The target is a YkgJ family cysteine cluster protein from Planctomycetota.

Target sequence: MRDDAEISAWRLHAEHPLVTAFFLRAREEIADTVRVLRPLCLASGACCRFEEYGHRMYLSGLEAAFVVRRIDAFRAARARNPLRTLAVETPLSINEVAAAQTRGDCPYLHLGHCDAHTERPLGCRIFFCDKGADGLGAHWQSDLYERTHKETLALHEALALPYRYLEWREALLMLAQ

Starting binder: MRKSRRYQRILKENRRALRILMKRHGGSSFQLRQQMYYLGSQLEELGATEENALKIAEEVAKELGMPEVVELVKKLR

Here is the predicted structure of the unmutated complex.
């Protein structure tokens, strides 16, 4: 069906050199911007506690596939470290994502911390509590995200990939085993 | 399309999300852009063109009484 074909295309291209280079460069640009602007961070966990903060995180299916692949690889590497007992190396199950939907938070939120912090989606990297002077959020967040999104669409066009913009947990359900 | 059960459900769900977003975050333009991209993607899935999706998004924002979102959507045209 359509979902199966889309998921297959995203998974196949999650390792594609152009896709990998694009998302890693986008991460660098966000990090550079954050370093320069030093936006307010309250360490509130708002990006991970969706229902509590009235927040949702969205992304393209391609980004979700890229991020999940890197999270799974990171967790697998962590599990091979003998000093990291109890690390979960298994990809998220459908049941784990469904449980997170019921709780109203991200399935990678673990004991108040993001278990996937290093590999988190771009939206999580841009998210800050700073609302900006106009009450519509910080202008830099919107501008940076808009540019990144346009480039994401251009990447899909260049590679003839199916494009969908999904809620994070919805995408995780589609990608779960 | 506009009268289908799926179309009406999509509008209802996005209306709820936008109101919650405005009440909790004061209309963060970053988060509003994400919600708009999501609505646009869902409408395109139903065979709407990008132009139709932007028009419908403006109509939804007007129905919700959210002038900041209306102006944001107009800037996306």
């Amino acid at each position: 069906m359509r979902d199966d074909a889309e998921i297959s295309a995203w998974r196949l291209h999650a390792e594609h050199p152009l896709v990998t280079a694009f998302f890693l460069r986008a991460r660098e640009e966000i990090a550079d911007t954050v370093r320069v602007l030093r936006p307010l961070c309250l360490a509130s966990g708002a990006c991970c506690r969706f229902e509590e903060y009235g927040h949702r995180m969205y992304l393209s299916g391609l980004e979700a596939a890229f991020v999940v692949r890197r999270i799974d690889a990171f967790r697998a590497a962590r599990a091979r470290n003998p000093l990291r007992t109890l690390a979960v190396e298994t990809p998220l199950s459908i049941n784990e994502v469904a449980a997170a939907q019921t709780r109203g938070d991200c399935p990678y939120l673990h004991l108040g911390h993001c278990d996937a912090h290093t590999e988190r989606p771009l939206g999580c990297r841009i998210f800050f509590c700073d609302k900006g002077a106009d009450g519509l959020g910080a202008h830099w967040q919107s501008d940076l995200y808009e540019r990144t999104h346009k480039e994401t669409l251009a990447l899909h066009e260049a590679l003839a990939l199916p494009y969908r913009y999904l809620e994070w947990r919805e995408a995780l359900l589609m990608l779960a085993q | 399309m506009r009268k289908s059960r799926r179309y009406q459900r999509i509008l209802k769900e996005n209306r709820r999300a936008l109101r919650i977003l405005m009440k909790r975050h004061g209309g963060s333009s970053f988060q509003l852009r994400q919600q708009m991209y999501y609505l646009g993607s869902q409408l395109e899935e139903l065979g709407a063109t990008e132009e139709n999706a932007l028009k419908i998004a403006e109509e939804v924002a007007k129905e919700l009484g959210m002038p900041e979102v209306v102006e944001l959507v107009k800037k996306l045209r």

All structures and effects on binding described here are computed predictions, not measurements.

## Design 1: position 38

With Y to M at position 38, in the binder's second helix, predicted binding suffers badly against the starting design, our first incumbent. Y38 packs against target Y58, Y165 and L166 and hydrogen-bonds to target E170, whereas the variant cannot be placed reliably. Methionine stays hydrophobic but lacks the flat ring and hydroxyl that this site probably needs.

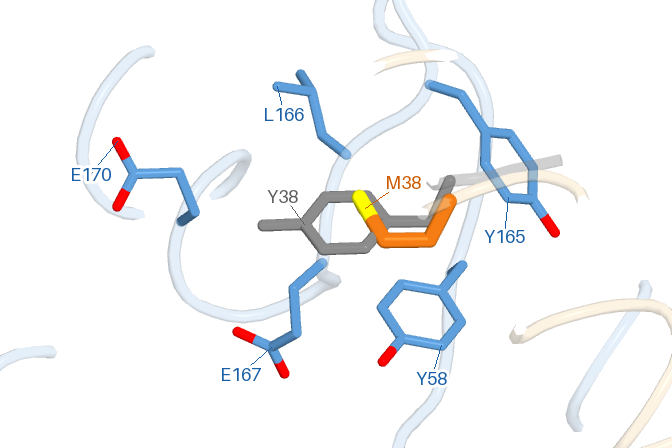
Y to M at position 38 beside target Y58, Y165, L166 and E170, with the old side chain gray, the new one orange and target residues blue. Throughout, dashed lines are the polar contacts of just the one model drawn; a bond that most other predictions lack is treated as absent in the text.

## Design 2: position 76

The model says L to V at position 76, in the binder's tail, weakens the interface. Neither side chain touches the target consistently, and binder Y37 even gains a hydrogen bond to target E146, so the contacts don't explain the decline.

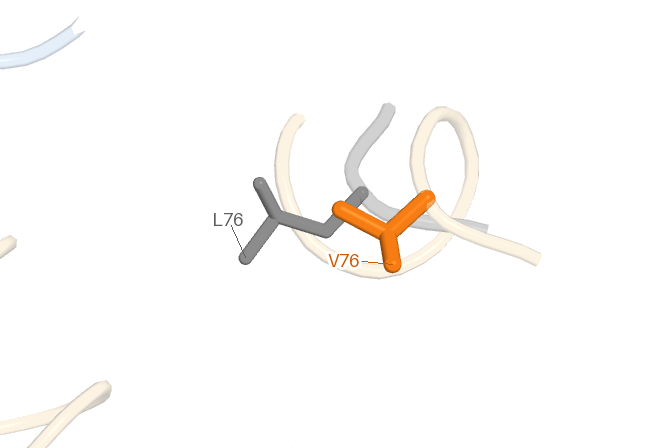
L to V at position 76, with the old binder overlaid on the new pose and no target residue nearby.

## Design 3: position 38

The binder bearing Y to E at position 38 is predicted to hold the target far less tightly than the incumbent does. No dependable binding mode emerges. Glutamate removes the ring that lies against target Y58, Y165 and L166, and its charge would likely repel target E170, the hydroxyl's former partner.

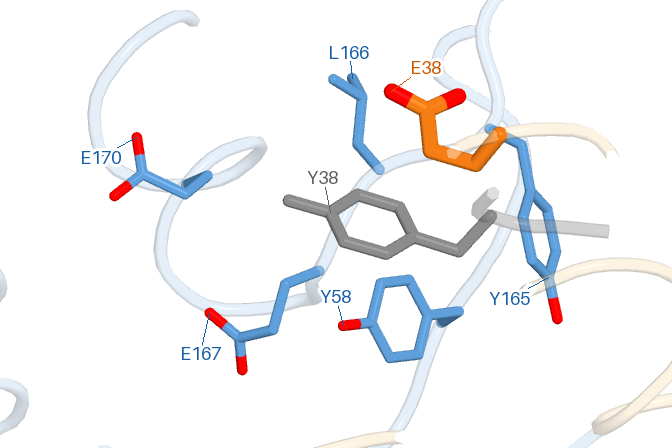
Y to E at position 38, with target Y58, Y165, L166, E167 and E170.

## Design 4: position 76

For L to A at position 76, computed binding drops sharply. Although L76 has no lasting target contact, the variant's placement becomes uncertain. Alanine is smaller than valine and fares worse, so leucine's bulk may support the binder's own fold.

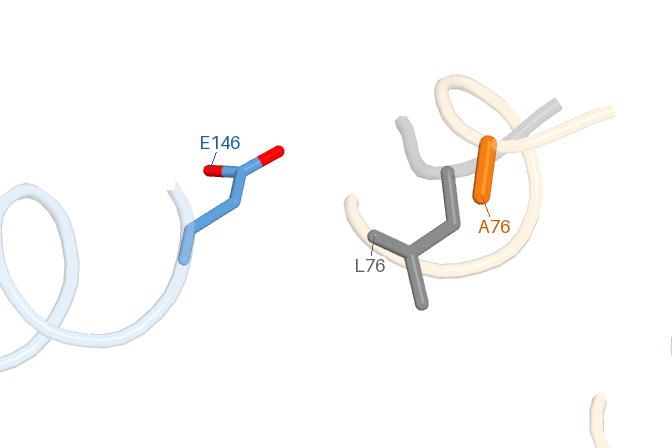
L to A at position 76 near target E146, with the variant overlaid on the earlier pose.

## Design 5: position 30

According to the model, I to replace F is costly: F to I at position 30, in the second helix, greatly weakens the interface. F30 nestles against target I126, F127, Q141 and Y145, while the variant has no reliable pose. A shorter, branched side chain probably cannot fill this partly aromatic pocket as a ring does.

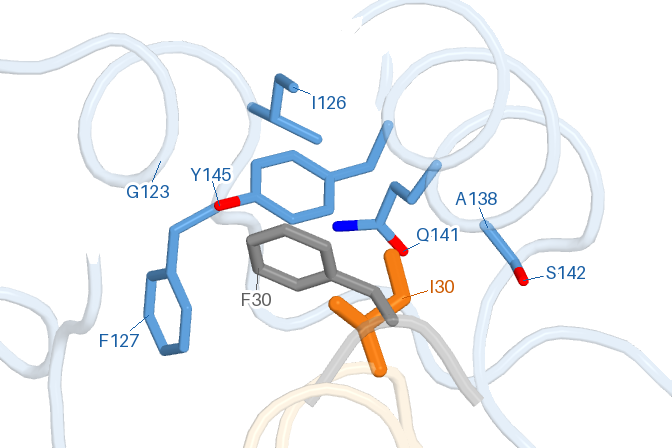
F to I at position 30, overlaid on the earlier pose among target residues including I126, F127, Q141 and Y145.

## Design 6: position 30

The binder with F to Y at position 30 is expected to engage the target much more weakly than the incumbent. Again, the model cannot settle on a complex. The ring survives, so the added hydroxyl may be too bulky or too polar to bury near target I126 and F127. The pocket seems to care about both shape and polarity.

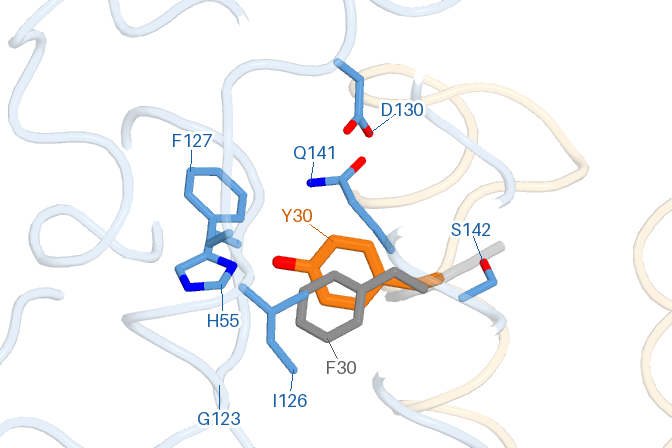
F to Y at position 30, with target residues including G123, I126, F127 and Q141.

## Design 7: position 45

With E to Q at position 45, further along the second helix, predicted binding improves, and this design becomes the incumbent. E45 forms salt bridges with target R2 and R164, whereas Q45 simply rests against R164. Giving up salt bridges sounds costly, but exposed ones often contribute little because water competes for both charges. A neutral amide of similar size may be cheaper to bring against the target.

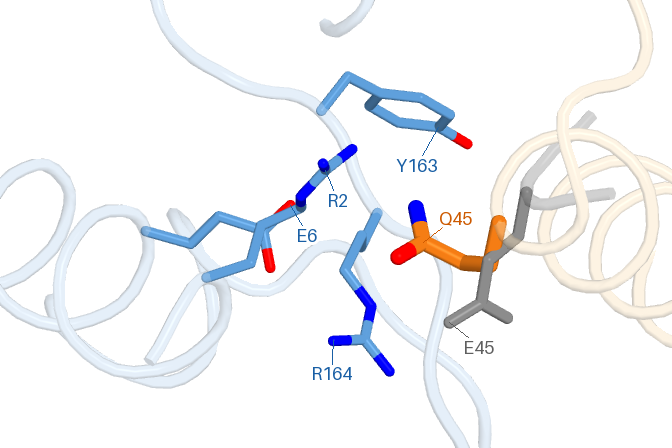
E to Q at position 45, with target R2, E6, Y163 and R164.

## Design 8: position 54

The model has L to E at position 54, in the binder's third helix, strengthening the interface, so it joins Q45 in the incumbent. Neither residue keeps contact with the target. Elsewhere, binder R77 gains packing against target L153 and Y163, while hydrogen bonds disappear from binder H25 to the target G54 backbone and from binder Q34 to target Y145. The benefit is presumably indirect, perhaps through how the tail sits.

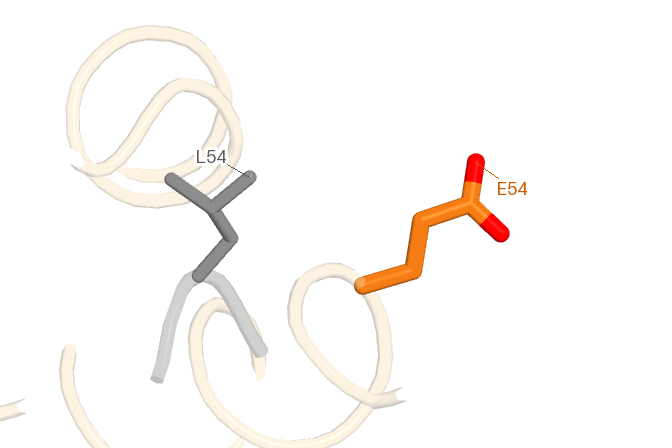
L to E at position 54, with the old binder overlaid on the new pose and no target residue in range.

## Design 9: position 60

A binder carrying V to I at position 60, also in the third helix, is predicted to bind far less tightly than the incumbent. Neither side chain has a steady target partner, but binder R77 loses its packing on target L153 and Y163. The extra carbon may disturb the binder's internal packing and shift the tail.

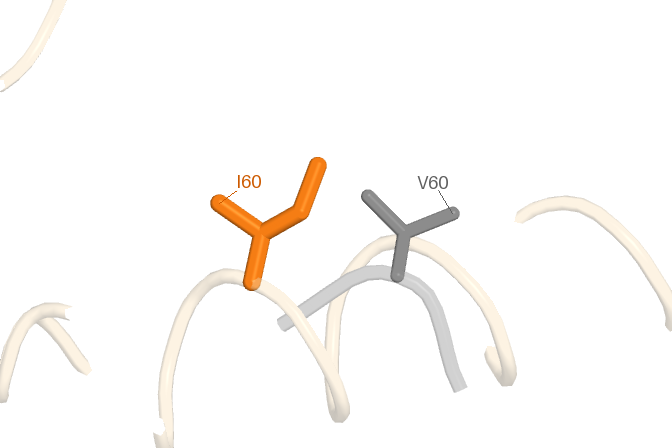
V to I at position 60, with the old binder overlaid on the new pose and no target residue close by.

## Design 10: position 38

As for Y to A at position 38, modelled binding suffers heavily. A38 still touches target Y58 and Y165, but loses L166 and both the packing and the hydrogen bond with E170. Binder R77 also leaves target L153. A methyl group apparently covers only the near part of the site that tyrosine spans.

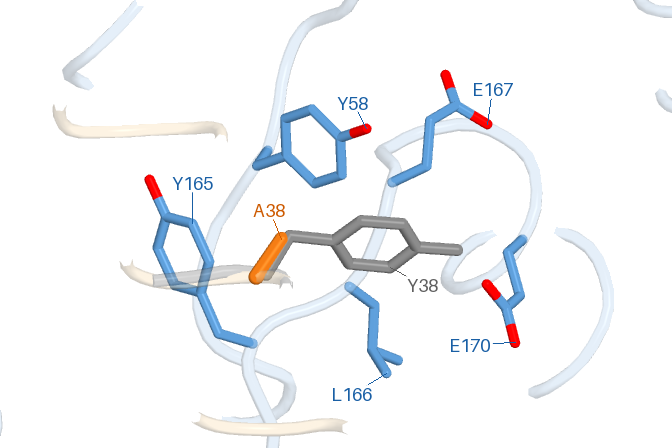
Y to A at position 38, with target Y58, Y165, L166, E167 and E170.

## Design 11: position 28

The model indicates that S to P at position 28, in the loop before the second helix, severely weakens the interface. The S28 backbone hydrogen-bonds to target S142, while P28 makes no consistent contact. Proline has no backbone NH and restricts the chain's geometry, either of which could break that bond just ahead of binder F30.

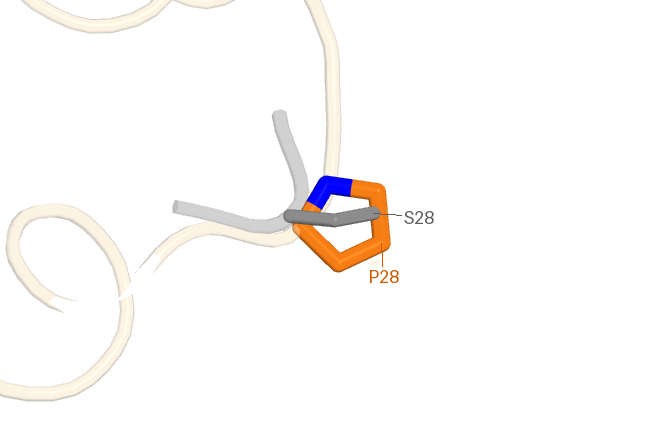
S to P at position 28, with no target residue near enough to draw.

## Design 12: position 77

The binder ending in R to E at position 77 is expected to grip the target far more loosely than the incumbent. R77 lies against target L153 and Y163, and E77 keeps neither contact. Arginine's long chain and flat tip suit leucine and an aromatic ring, whereas a shorter acid probably prefers water.

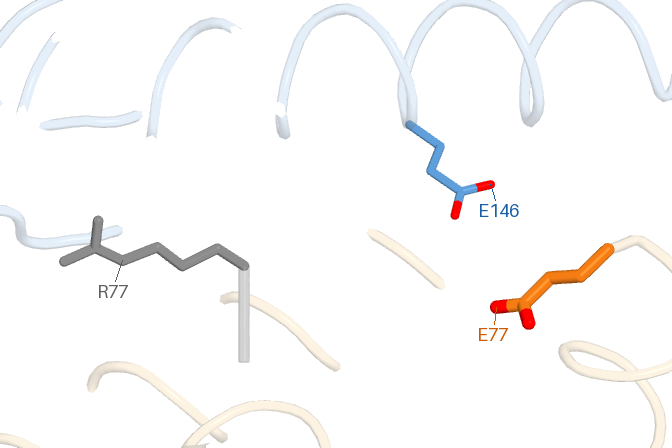
R to E at position 77 near target E146, with the old binder overlaid on the new pose.

## Design 13: position 38

With Y to I at position 38, predicted binding falls steeply. Tyrosine's contacts with target Y58, Y165, L166 and E170 give way to an uncertain pose. Taken with methionine, glutamate and alanine, this suggests that hydrophobicity or polarity alone is insufficient, though no variant separates the ring's contribution from the hydroxyl's.

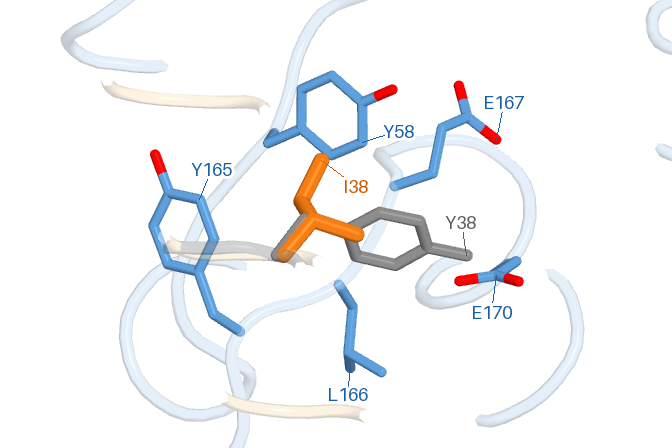
Y to I at position 38, overlaid on the earlier pose with target Y58, Y165, L166 and E170.

## Design 14: position 21

In the model, L to V at position 21, in the first helix, strengthens the interface and is carried into the incumbent. L21 only grazes target G54, and V21 grazes G54 and H55. A hydrogen bond to the target Y53 backbone passes from binder R24 to H25, binder Q34 regains its bond to target Y145, and the binder R77 backbone gains one to target H149. The smaller side chain may let the whole binder settle more favorably.

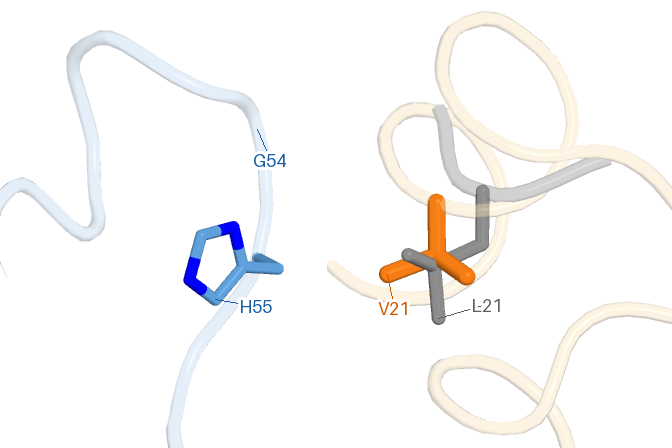
L to V at position 21, with target G54 and H55.

## Design 15: position 20

The binder bearing I to N at position 20, in the same helix, is predicted to engage the target much less tightly than the incumbent. I20 packs against target G54, which N20 only brushes. Binder H25 gains packing and a hydrogen bond with target H55, but binder K75 loses its salt bridge to target E146, and R77 loses target Y163 and its bond to H149. Glycine leaves the backbone exposed, and a short polar side chain probably covers it poorly.

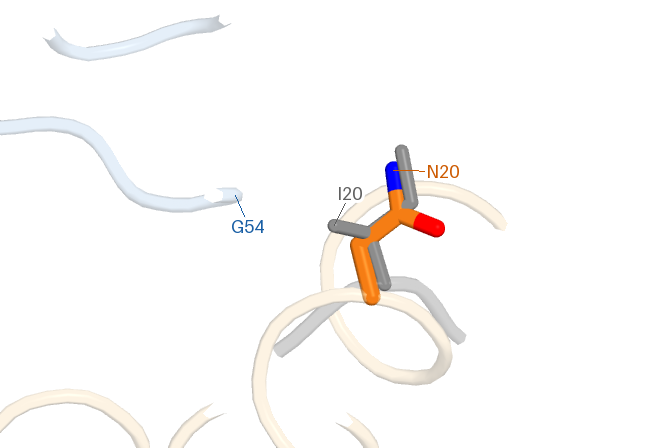
I to N at position 20, with target G54.

## Design 16: position 20

For I to E at position 20, computed binding declines, though less than with asparagine. E20 still packs against target G54, but the binder R77 backbone loses its bond to target H149. Glutamate's longer chain may preserve some coverage, while a nonpolar side chain seems the better fit.

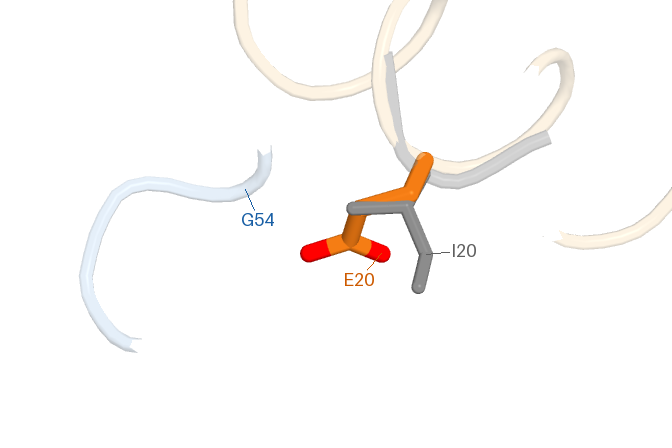
I to E at position 20, again with target G54.

## What the target wants

The best design overall is design 14, combining E to Q at position 45, L to E at position 54 and L to V at position 21. It has a confidently modelled interface and is predicted to bind far better than the start.

Final binder: MRKSRRYQRILKENRRALRIVMKRHGGSSFQLRQQMYYLGSQLEQLGATEENAEKIAEEVAKELGMPEVVELVKKLR

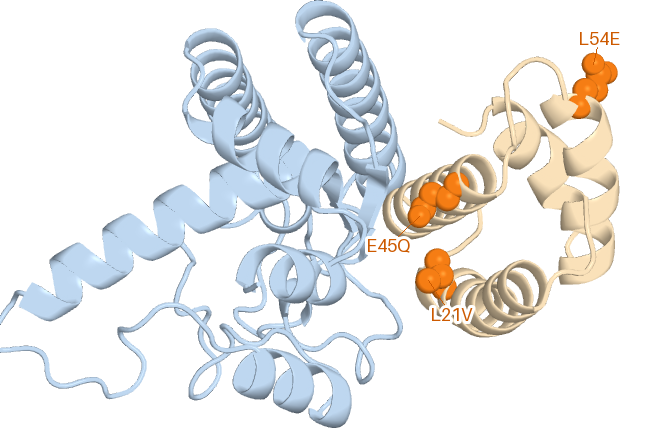
The final complex, with the target pale blue, the binder pale orange and the substituted side chains as orange spheres.

The predictions favor two aromatic anchors on the binder's second helix: phenylalanine at 30 against target I126, F127 and Y145, and tyrosine at 38 spanning target Y58, Y165 and L166 to reach E170. Binder R33, Q34, Q35, Y37 and S41 add packing and polar contacts around them, though none is varied here.

Toward the edges, the model prefers a nonpolar binder residue at 20 over target G54, valine rather than leucine at 21, serine at 28 with its backbone bonded to target S142, neutral glutamine at 45 beside target R164, and arginine at 77 against target L153 and Y163. Away from the contact surface, it favors binder E54, V60 and L76.

The predictions argue against replacing either anchor, putting proline at 28, or using an acid at 20, 45 or 77. They also call for care with size changes at 60 and 76, where a single carbon lowers predicted binding without any steady contact with the target.